# Nanobody substitutions against a Lactobacillus DUF2255 protein

A helical proline stands out at this site on the target, a DUF2255 family protein from Lactobacillus, where it meets side chains from all three complementarity-determining regions (CDRs) of a 116-residue nanobody. Structures and binding changes here are computed, not measured, and each outcome reflects how a prediction model rates that variant's interface.

Target sequence: MTEWTSEELKDFADVEALQNRPYEDDGKTFEQDIPTWTVPAGGKLYVRGAKGGDTKWVAFGTKNGGQVAVNGKKYEVDYELVTGPAEIEAVTAAFKNKYPAGPILTMMTGKVAESATVKLVKR

Starting nanobody: QVQLQESGGGLVQAGGSLRLSCAASGNTRWIVYMGWYRQAPGKEREFVAGILYETINYADSVKGRFTISRDNAKNTVYLQMNSLKPEDTAVYYCAAESLAGMRPYWGQGTQVTVSS

The two are predicted to dock like this:
Amino acid sequence: MTEWTSEELKDFADVEALQNRPYEDDGKTFEQDIPTWTVPAGGKLYVRGAKGGDTKWVAFGTKNGGQVAVNGKKYEVDYELVTGPAEIEAVTAAFKNKYPAGPILTMMTGKVAESATVKLVKR
Amino acid sequence: QVQLQESGGGLVQAGGSLRLSCAASGNTRWIVYMGWYRQAPGKEREFVAGILYETINYADSVKGRFTISRDNAKNTVYLQMNSLKPEDTAVYYCAAESLAGMRPYWGQGTQVTVSS
């Protein structure tokens, strides 16, 4: 089980978005390859499903795992839904610190998106 | 990069109508928000109308008079402005936000002037 290094977390902190590539059920084909906002917090790495449980990539990612990429580096990951209120709140604060005010940030820090907070765990 | 080009502004009498257009070009694939803002002289820029994914929102001051719409094939958003008032006089700006960007993109603005 591999923790994210400080250098890797810096890579994710410094980009607008990671490439987010959850697997389909065959474990080979990407369901999507979508730029997705990302924040490190507390030595962990997070993304959110903007539309909550209706976000298709969250469903496939939590089931099948996937790949994320930053600056040409690729990582195989598991997607873990976060349920703890304190952890969710810390992730919301991290989004507010990284991204400018605006309609996307408002959506990402709303209750729907908070309910689909996903921790990216290196495989 | 995304570039936004507004058009359709002009001079119109109170009670009249104008239709603004904003065309996006460049790296437009991941734009999920397009909207209209306005700024009158000596005032702060204020929200007018926007589309985030499928959801449309309006400022209270324009509800029932303005309609925002979009043509996804053309990456273009429109603002139909009816029942115009002198208070609507402003430079109207188009803005876009992308999943692949950290800051909004802005157009250069188009002047709308509503005379009494």

Numbering is sequential along each chain and follows no antibody scheme. The proline is target Pro103, followed in its helix by Ile104, Met107 and Met108. Nearby lie the target's Ile34 and Pro35 on a strand, and Glu16, Trp37 and Lys51 in loops. Each variant is made from the current lead, initially the starting nanobody, and compared with it.

## 1. Val32Ser/Tyr33Leu

Val32Ser/Tyr33Leu, in CDR1, is predicted to be very damaging. In the starting design, binder Val32 rests against target Ile104 and binder Tyr33 against target Pro103. The variant has no reliable docked structure. Losing a nonpolar group and a ring together may loosen the hold on the helix, but their effects cannot be separated here.

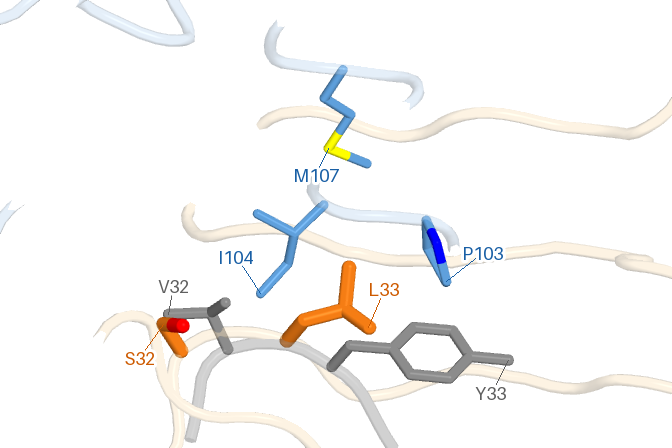
Val32Ser/Tyr33Leu near target Pro103, Ile104 and Met107, with old side chains in gray, new ones in orange and target residues in blue. Dashes in these pictures mark polar contacts in a single prediction; the text counts only contacts that most of the models share.

## 2. Leu99Trp/Gly101Ser

Leu99Trp/Gly101Ser, in CDR3, is expected to help and becomes the current lead. Binder Leu99 leans on target Ile34, whereas Trp99 reaches target Trp37, Ala50, Ile104, Met107 and Met108. Binder Ser101, like the glycine, only grazes target Glu16 and Trp37. A broad indole ring filling a hydrophobic hollow is the likelier explanation, although the substitutions arrive together.

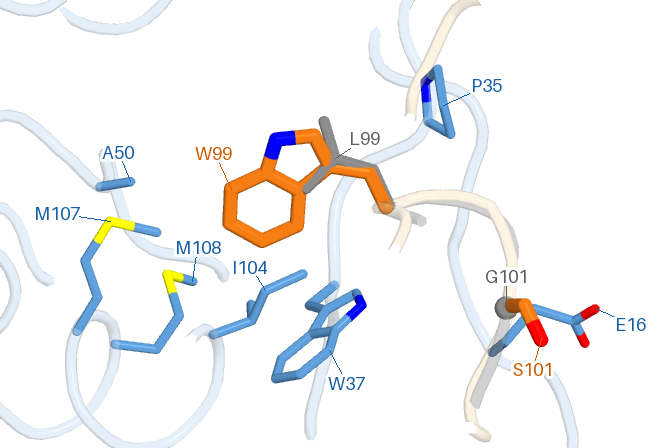
Leu99Trp/Gly101Ser with target Glu16, Trp37, Ala50, Ile104, Met107 and Met108.

## 3. Tyr33Asp/Ser101Gly

Tyr33Asp/Ser101Gly scores far below the current lead. The model cannot place this binder with confidence. Glycine at 101 was compatible with docking in the starting design, so suspicion falls on binder Asp33, which swaps the ring against target Pro103 for a short, charged group.

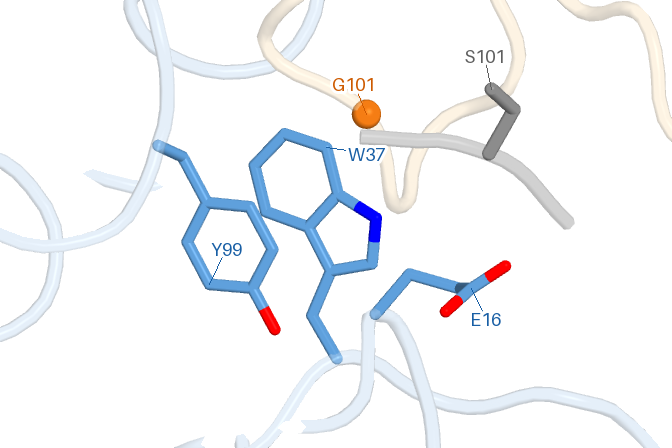
Ser101Gly with target Glu16, Trp37 and Tyr99, the variant superimposed on the earlier design's pose.

## 4. Tyr33Phe/Tyr53Asn

With Tyr33Phe/Tyr53Asn, predicted binding is much weaker. Binder Phe33 keeps the contact with target Pro103. In CDR2, however, Tyr53 lies against target Lys51 and Met107, while Asn53 just brushes Met107. Binder Trp99 adds a contact with target Pro35, but this does not compensate. The lost packing at 53 is a plausible cause, though the missing hydroxyl at 33 could also matter.

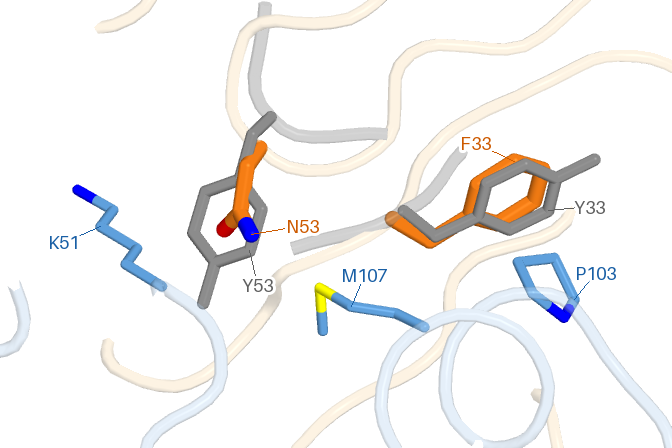
Tyr33Phe/Tyr53Asn beside target Lys51, Pro103 and Met107.

## 5. Met102Tyr/Arg103Met

Met102Tyr/Arg103Met is predicted to be harmless, with no clear gain, so the current lead stays. Binder Met102 contacts target Val15, Glu16, Lys98 and Tyr99, and Tyr102 keeps all but Val15. Binder Met103 settles against target Pro100, which the arginine hardly reaches. Either these CDR3 changes matter little or they offset each other.

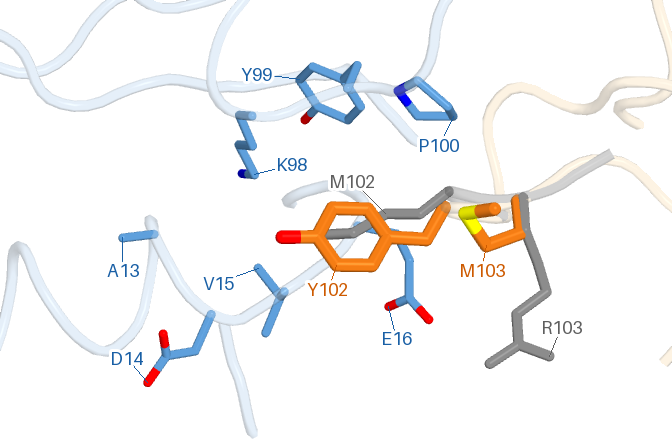
Met102Tyr/Arg103Met with target Val15, Glu16, Lys98, Tyr99 and Pro100.

## 6. Trp99Tyr

Trp99Tyr is expected to hurt. The binder's tyrosine still meets target Trp37 and Ile104 but gives up Ala50, Met107 and Met108. Aromatic character alone seems insufficient: the hollow apparently suits the larger nonpolar surface of tryptophan.

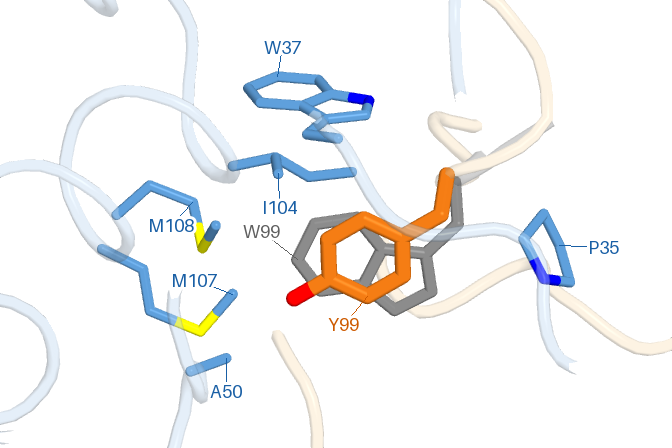
Trp99Tyr among target Trp37, Ala50, Ile104, Met107 and Met108.

## 7. Val32His

Val32His is predicted to be severely harmful. Binder Val32 sits against target Ile104, and with histidine there no dependable binding mode emerges. The bulkier, more polar ring may not fit the space that valine occupies.

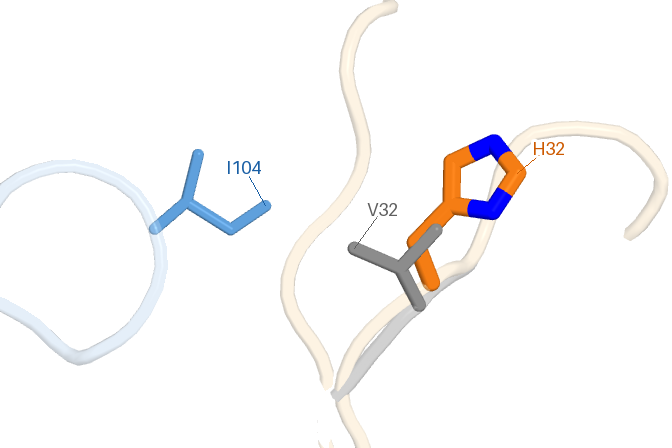
Val32His next to target Ile104.

## 8. Tyr53Ile/Ser101Arg

Tyr53Ile/Ser101Arg scores below the current lead. Binder Ile53 retains contact with target Lys51 and Met107. Arg101 lies against target Glu16, which the serine only skims, and hydrogen-bonds to it through the binder backbone. Elsewhere, binder Trp99 picks up target Pro35, while binder Glu97 loses the hydrogen bond it makes to the backbone of target Ile104 in the current lead. That loss or the smaller side chain at 53 may outweigh the gains, but neither substitution is isolated.

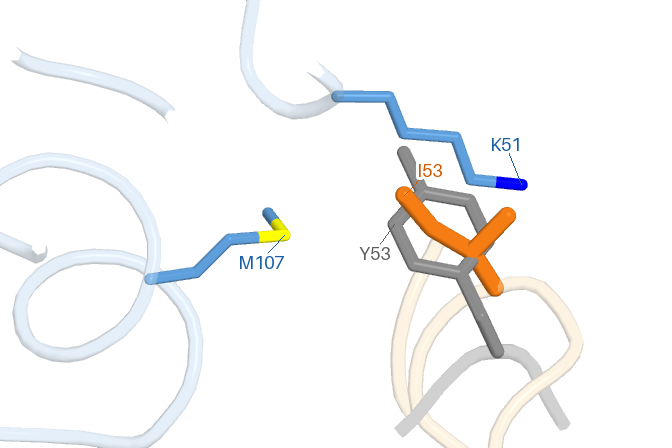
Tyr53Ile with target Lys51 and Met107.

## 9. Val32Thr

Val32Thr is predicted to be tolerated, leaving the current lead in place. Binder Thr32 touches target Ile104 more lightly than valine does, at no evident cost. Both residues are small and beta-branched. Together with the histidine result, this suggests that size and shape matter more here than a fully nonpolar surface.

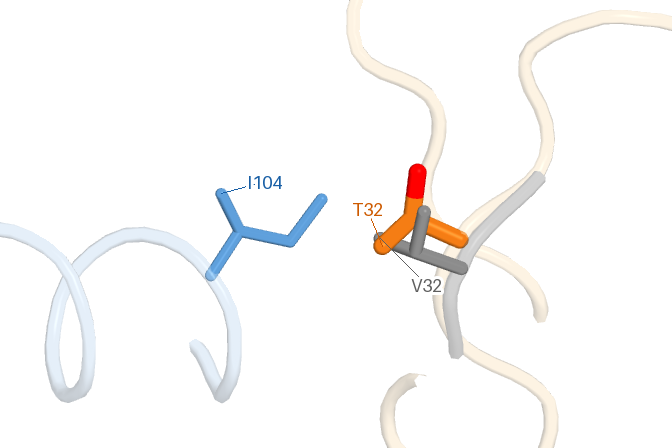
Val32Thr next to target Ile104.

## 10. Tyr33Leu

Tyr33Leu on its own is expected to hurt badly. With the binder's ring removed from target Pro103, the docking becomes uncertain. Leucine is hydrophobic but lacks the flat aromatic face that stacks well on proline, which may be what this position needs. This substitution could by itself account for variant 1.

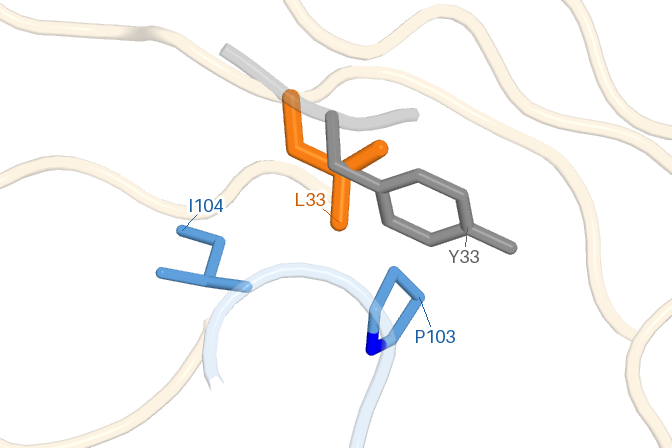
Tyr33Leu beside target Pro103 and Ile104.

## 11. Trp30Tyr

Trp30Tyr scores about level with the current lead and is not carried forward. Binder Trp30, in CDR1, covers target Ile34 and Pro35, while tyrosine keeps only Pro35. The Ile34 contact appears dispensable, and a smaller ring costs less here than at binder position 99.

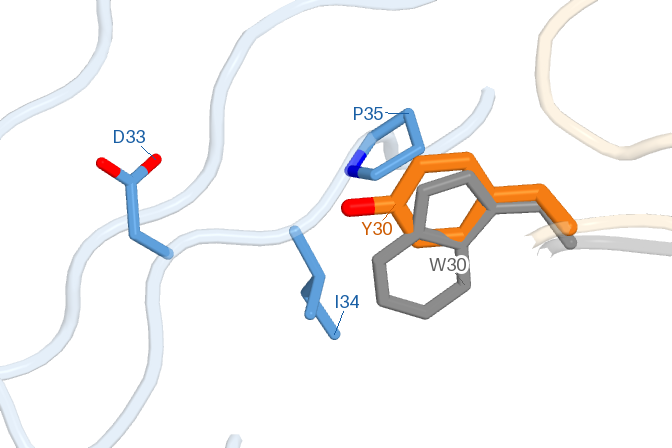
Trp30Tyr with target Asp33, Ile34 and Pro35.

## 12. Tyr53Glu/Glu54Trp

Predicted binding is far weaker for Tyr53Glu/Glu54Trp, in CDR2. Binder Glu53 forms a salt bridge with target Lys51, and Trp54 lies along that lysine, which Glu54 scarcely contacts. Tyr53's packing on target Lys51 and Met107 is gone. An ion pair may be a poor trade for that nonpolar coverage, although Trp54 could carry a cost of its own.

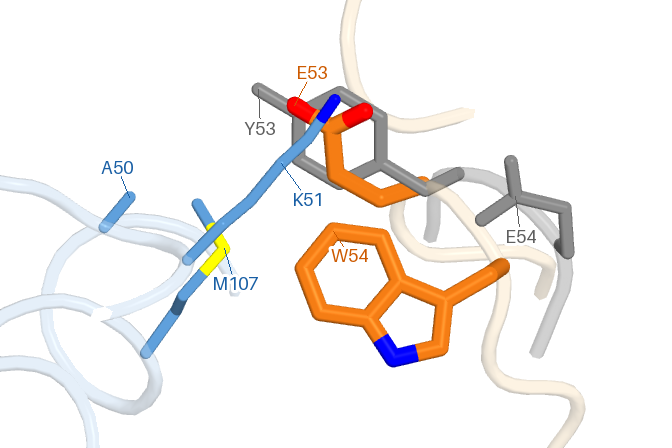
Tyr53Glu/Glu54Trp near target Ala50, Lys51 and Met107.

## 13. Leu52Asn

Leu52Asn is predicted to be highly damaging. Binder Leu52, in CDR2, spans target Pro103 and Met107, and the asparagine variant yields no trustworthy complex. The two side chains are broadly similar in shape, so the likely problem is a polar amide facing a surface with little to hydrogen-bond to.

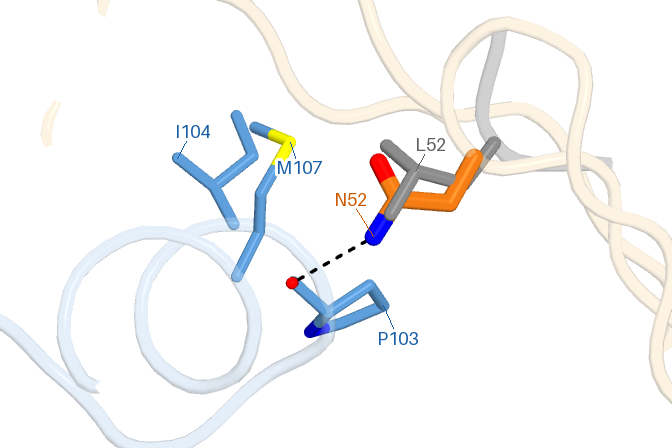
Leu52Asn with target Pro103, Ile104 and Met107.

## 14. Tyr33Leu/Tyr53Gln

Tyr33Leu/Tyr53Gln scores far below the current lead. It removes the binder's rings from target Pro103 and from target Lys51 and Met107, and the model settles on no convincing arrangement. Leu33 alone already has this effect, so the result says little about Gln53 except that it offers no rescue.

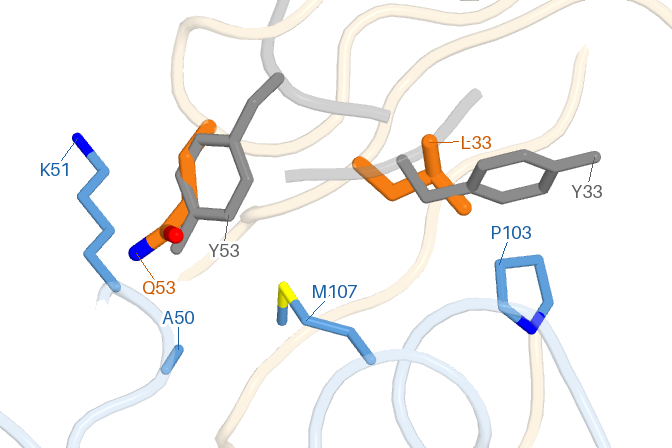
Tyr33Leu/Tyr53Gln near target Ala50, Lys51, Pro103 and Met107.

## 15. Met102Tyr

Met102Tyr alone leaves predicted binding essentially unchanged, and the current lead stands. Binder Tyr102 keeps the methionine's contacts with target Val15, Glu16, Lys98 and Tyr99 and adds a hydrogen bond to the Val15 backbone. The position accepts a ring, but the contacts do not explain why the extra bond brings no benefit.

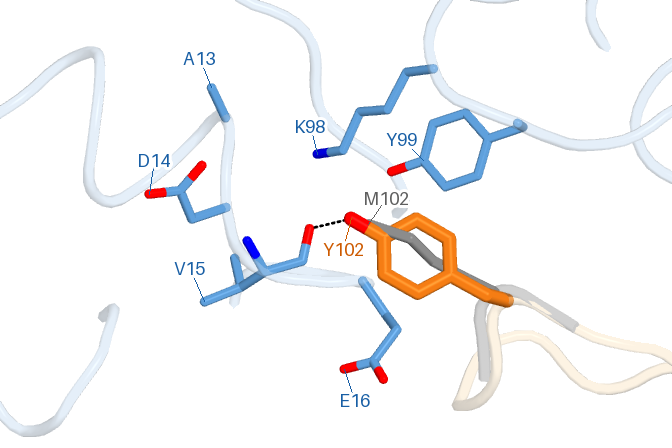
Met102Tyr among target Val15, Glu16, Lys98 and Tyr99.

## 16. Ser98Met

Ser98Met, in CDR3, is predicted to be very harmful. Binder Ser98 lightly touches target Trp37 and Ile104, and methionine only the latter. The larger changes are in its neighbors. Binder Trp99 gains a hydrogen bond to the backbone of target Pro35, and binder Ala100 meets that proline. Meanwhile Trp99 leaves target Trp37, and binder Glu97 loses its bond to the target Ile104 backbone. The longer side chain seems to shift the loop, so a residue with little direct contact can still matter greatly.

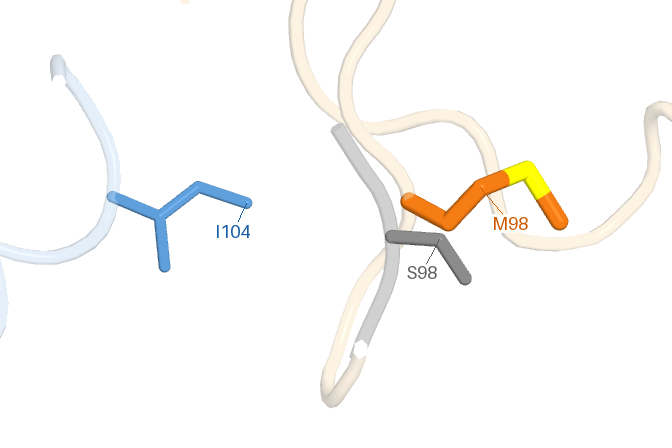
Ser98Met next to target Ile104.

## 17. Arg103Tyr

Arg103Tyr is predicted to be advantageous and is kept as the current lead. Binder Arg103 makes only marginal contact with target Pro100, whereas tyrosine rests against it. Methionine also reached this proline in variant 5 without a net gain, so the benefit may come from a flat ring meeting proline rather than from contact alone.

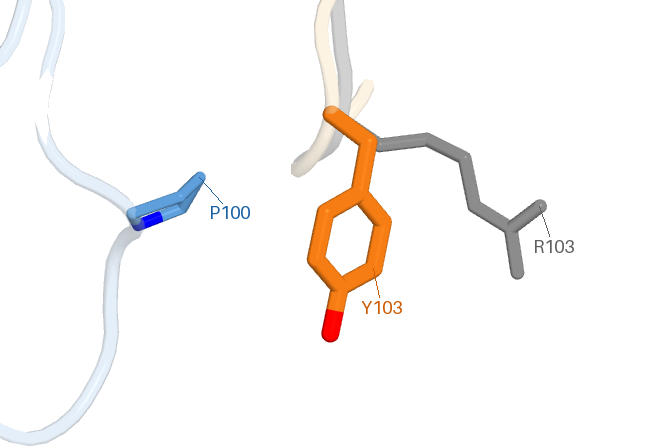
Arg103Tyr beside target Pro100.

## 18. Met102Arg

With Met102Arg, predicted binding is stronger, and this variant takes over as the current lead. Binder Arg102 preserves the methionine's packing on target Glu16, Lys98 and Tyr99. It adds hydrogen bonds to the backbone of target Asp14 and Val15, and its own backbone bonds to target Glu16. Binder Ser101 now hydrogen-bonds to target Glu16 and, through its backbone, to target Trp37, while binder Ala100 meets target Pro35.

Arginine combines a long aliphatic stem with a tip rich in hydrogen-bond donors. This network, wider than tyrosine's in variant 15, probably outweighs the nearby positive charge of target Lys98.

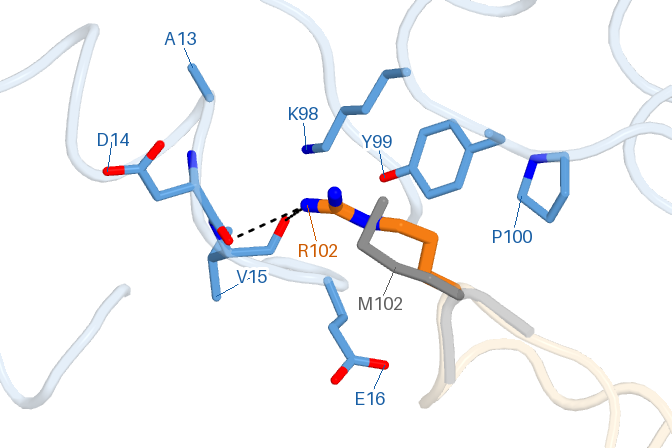
Met102Arg with target Asp14, Val15, Glu16, Lys98 and Tyr99.

## 19. Ser98Lys/Tyr103Glu

Ser98Lys/Tyr103Glu is expected to hurt substantially. No well-defined complex is predicted. Lysine puts a long, charged chain where binder Ser98 grazes target Trp37 and Ile104, and glutamate replaces the ring on target Pro100. Variants 16 and 17 make either substitution a plausible cause.

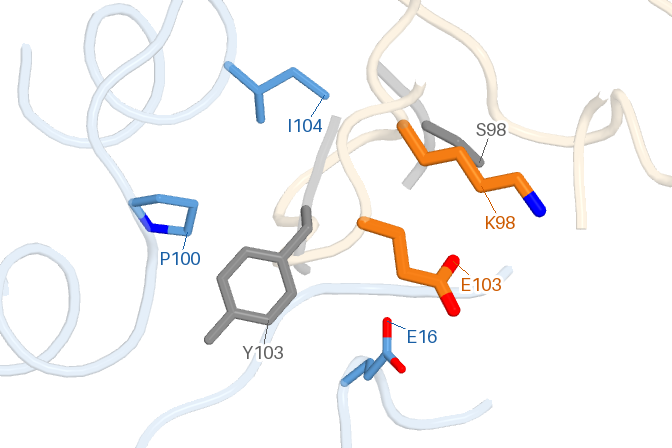
Ser98Lys/Tyr103Glu with target Glu16, Pro100 and Ile104, the variant superimposed on the earlier design's pose.

## What this target wants from a binder

The best design is variant 18, which carries Leu99Trp/Gly101Ser/Met102Arg/Arg103Tyr, all in CDR3. It scores far above the starting nanobody, and its interface is modelled with confidence.

Final nanobody: QVQLQESGGGLVQAGGSLRLSCAASGNTRWIVYMGWYRQAPGKEREFVAGILYETINYADSVKGRFTISRDNAKNTVYLQMNSLKPEDTAVYYCAAESWASRYPYWGQGTQVTVSS

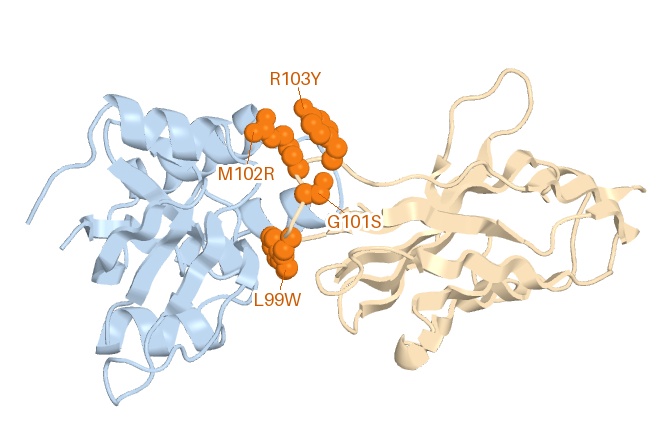
The final complex, with the target in pale blue, the binder in pale orange and side chains that differ from the start as orange spheres.

The predictions favor nonpolar coverage of the target's helix. Binder Tyr33 supplies a ring against target Pro103, Leu52 bridges target Pro103 and Met107, and Tyr53 covers target Lys51 and Met107. Every variant that replaces Tyr53 scores lower, though each includes a second substitution. Binder position 32 suits a small, branched residue such as valine or threonine, and position 30 accepts tryptophan or tyrosine against target Pro35.

In CDR3, the predictions favor tryptophan at 99 to fill the hollow between target Trp37 and the helix, and tyrosine at 103 against target Pro100. Polar groups appear most useful along the target's Asp14 to Glu16 stretch, where binder Arg102 and Ser101 form hydrogen bonds. Binder Glu97's bond to the target Ile104 backbone also seems worth preserving.

The changes to avoid, according to the predictions, are loss of the ring at binder position 33, a polar residue at 52, bulk at 32 or 98, and a smaller ring at 99. A new salt bridge or hydrogen bond does not by itself ensure stronger predicted binding, especially when existing packing is given up to make it.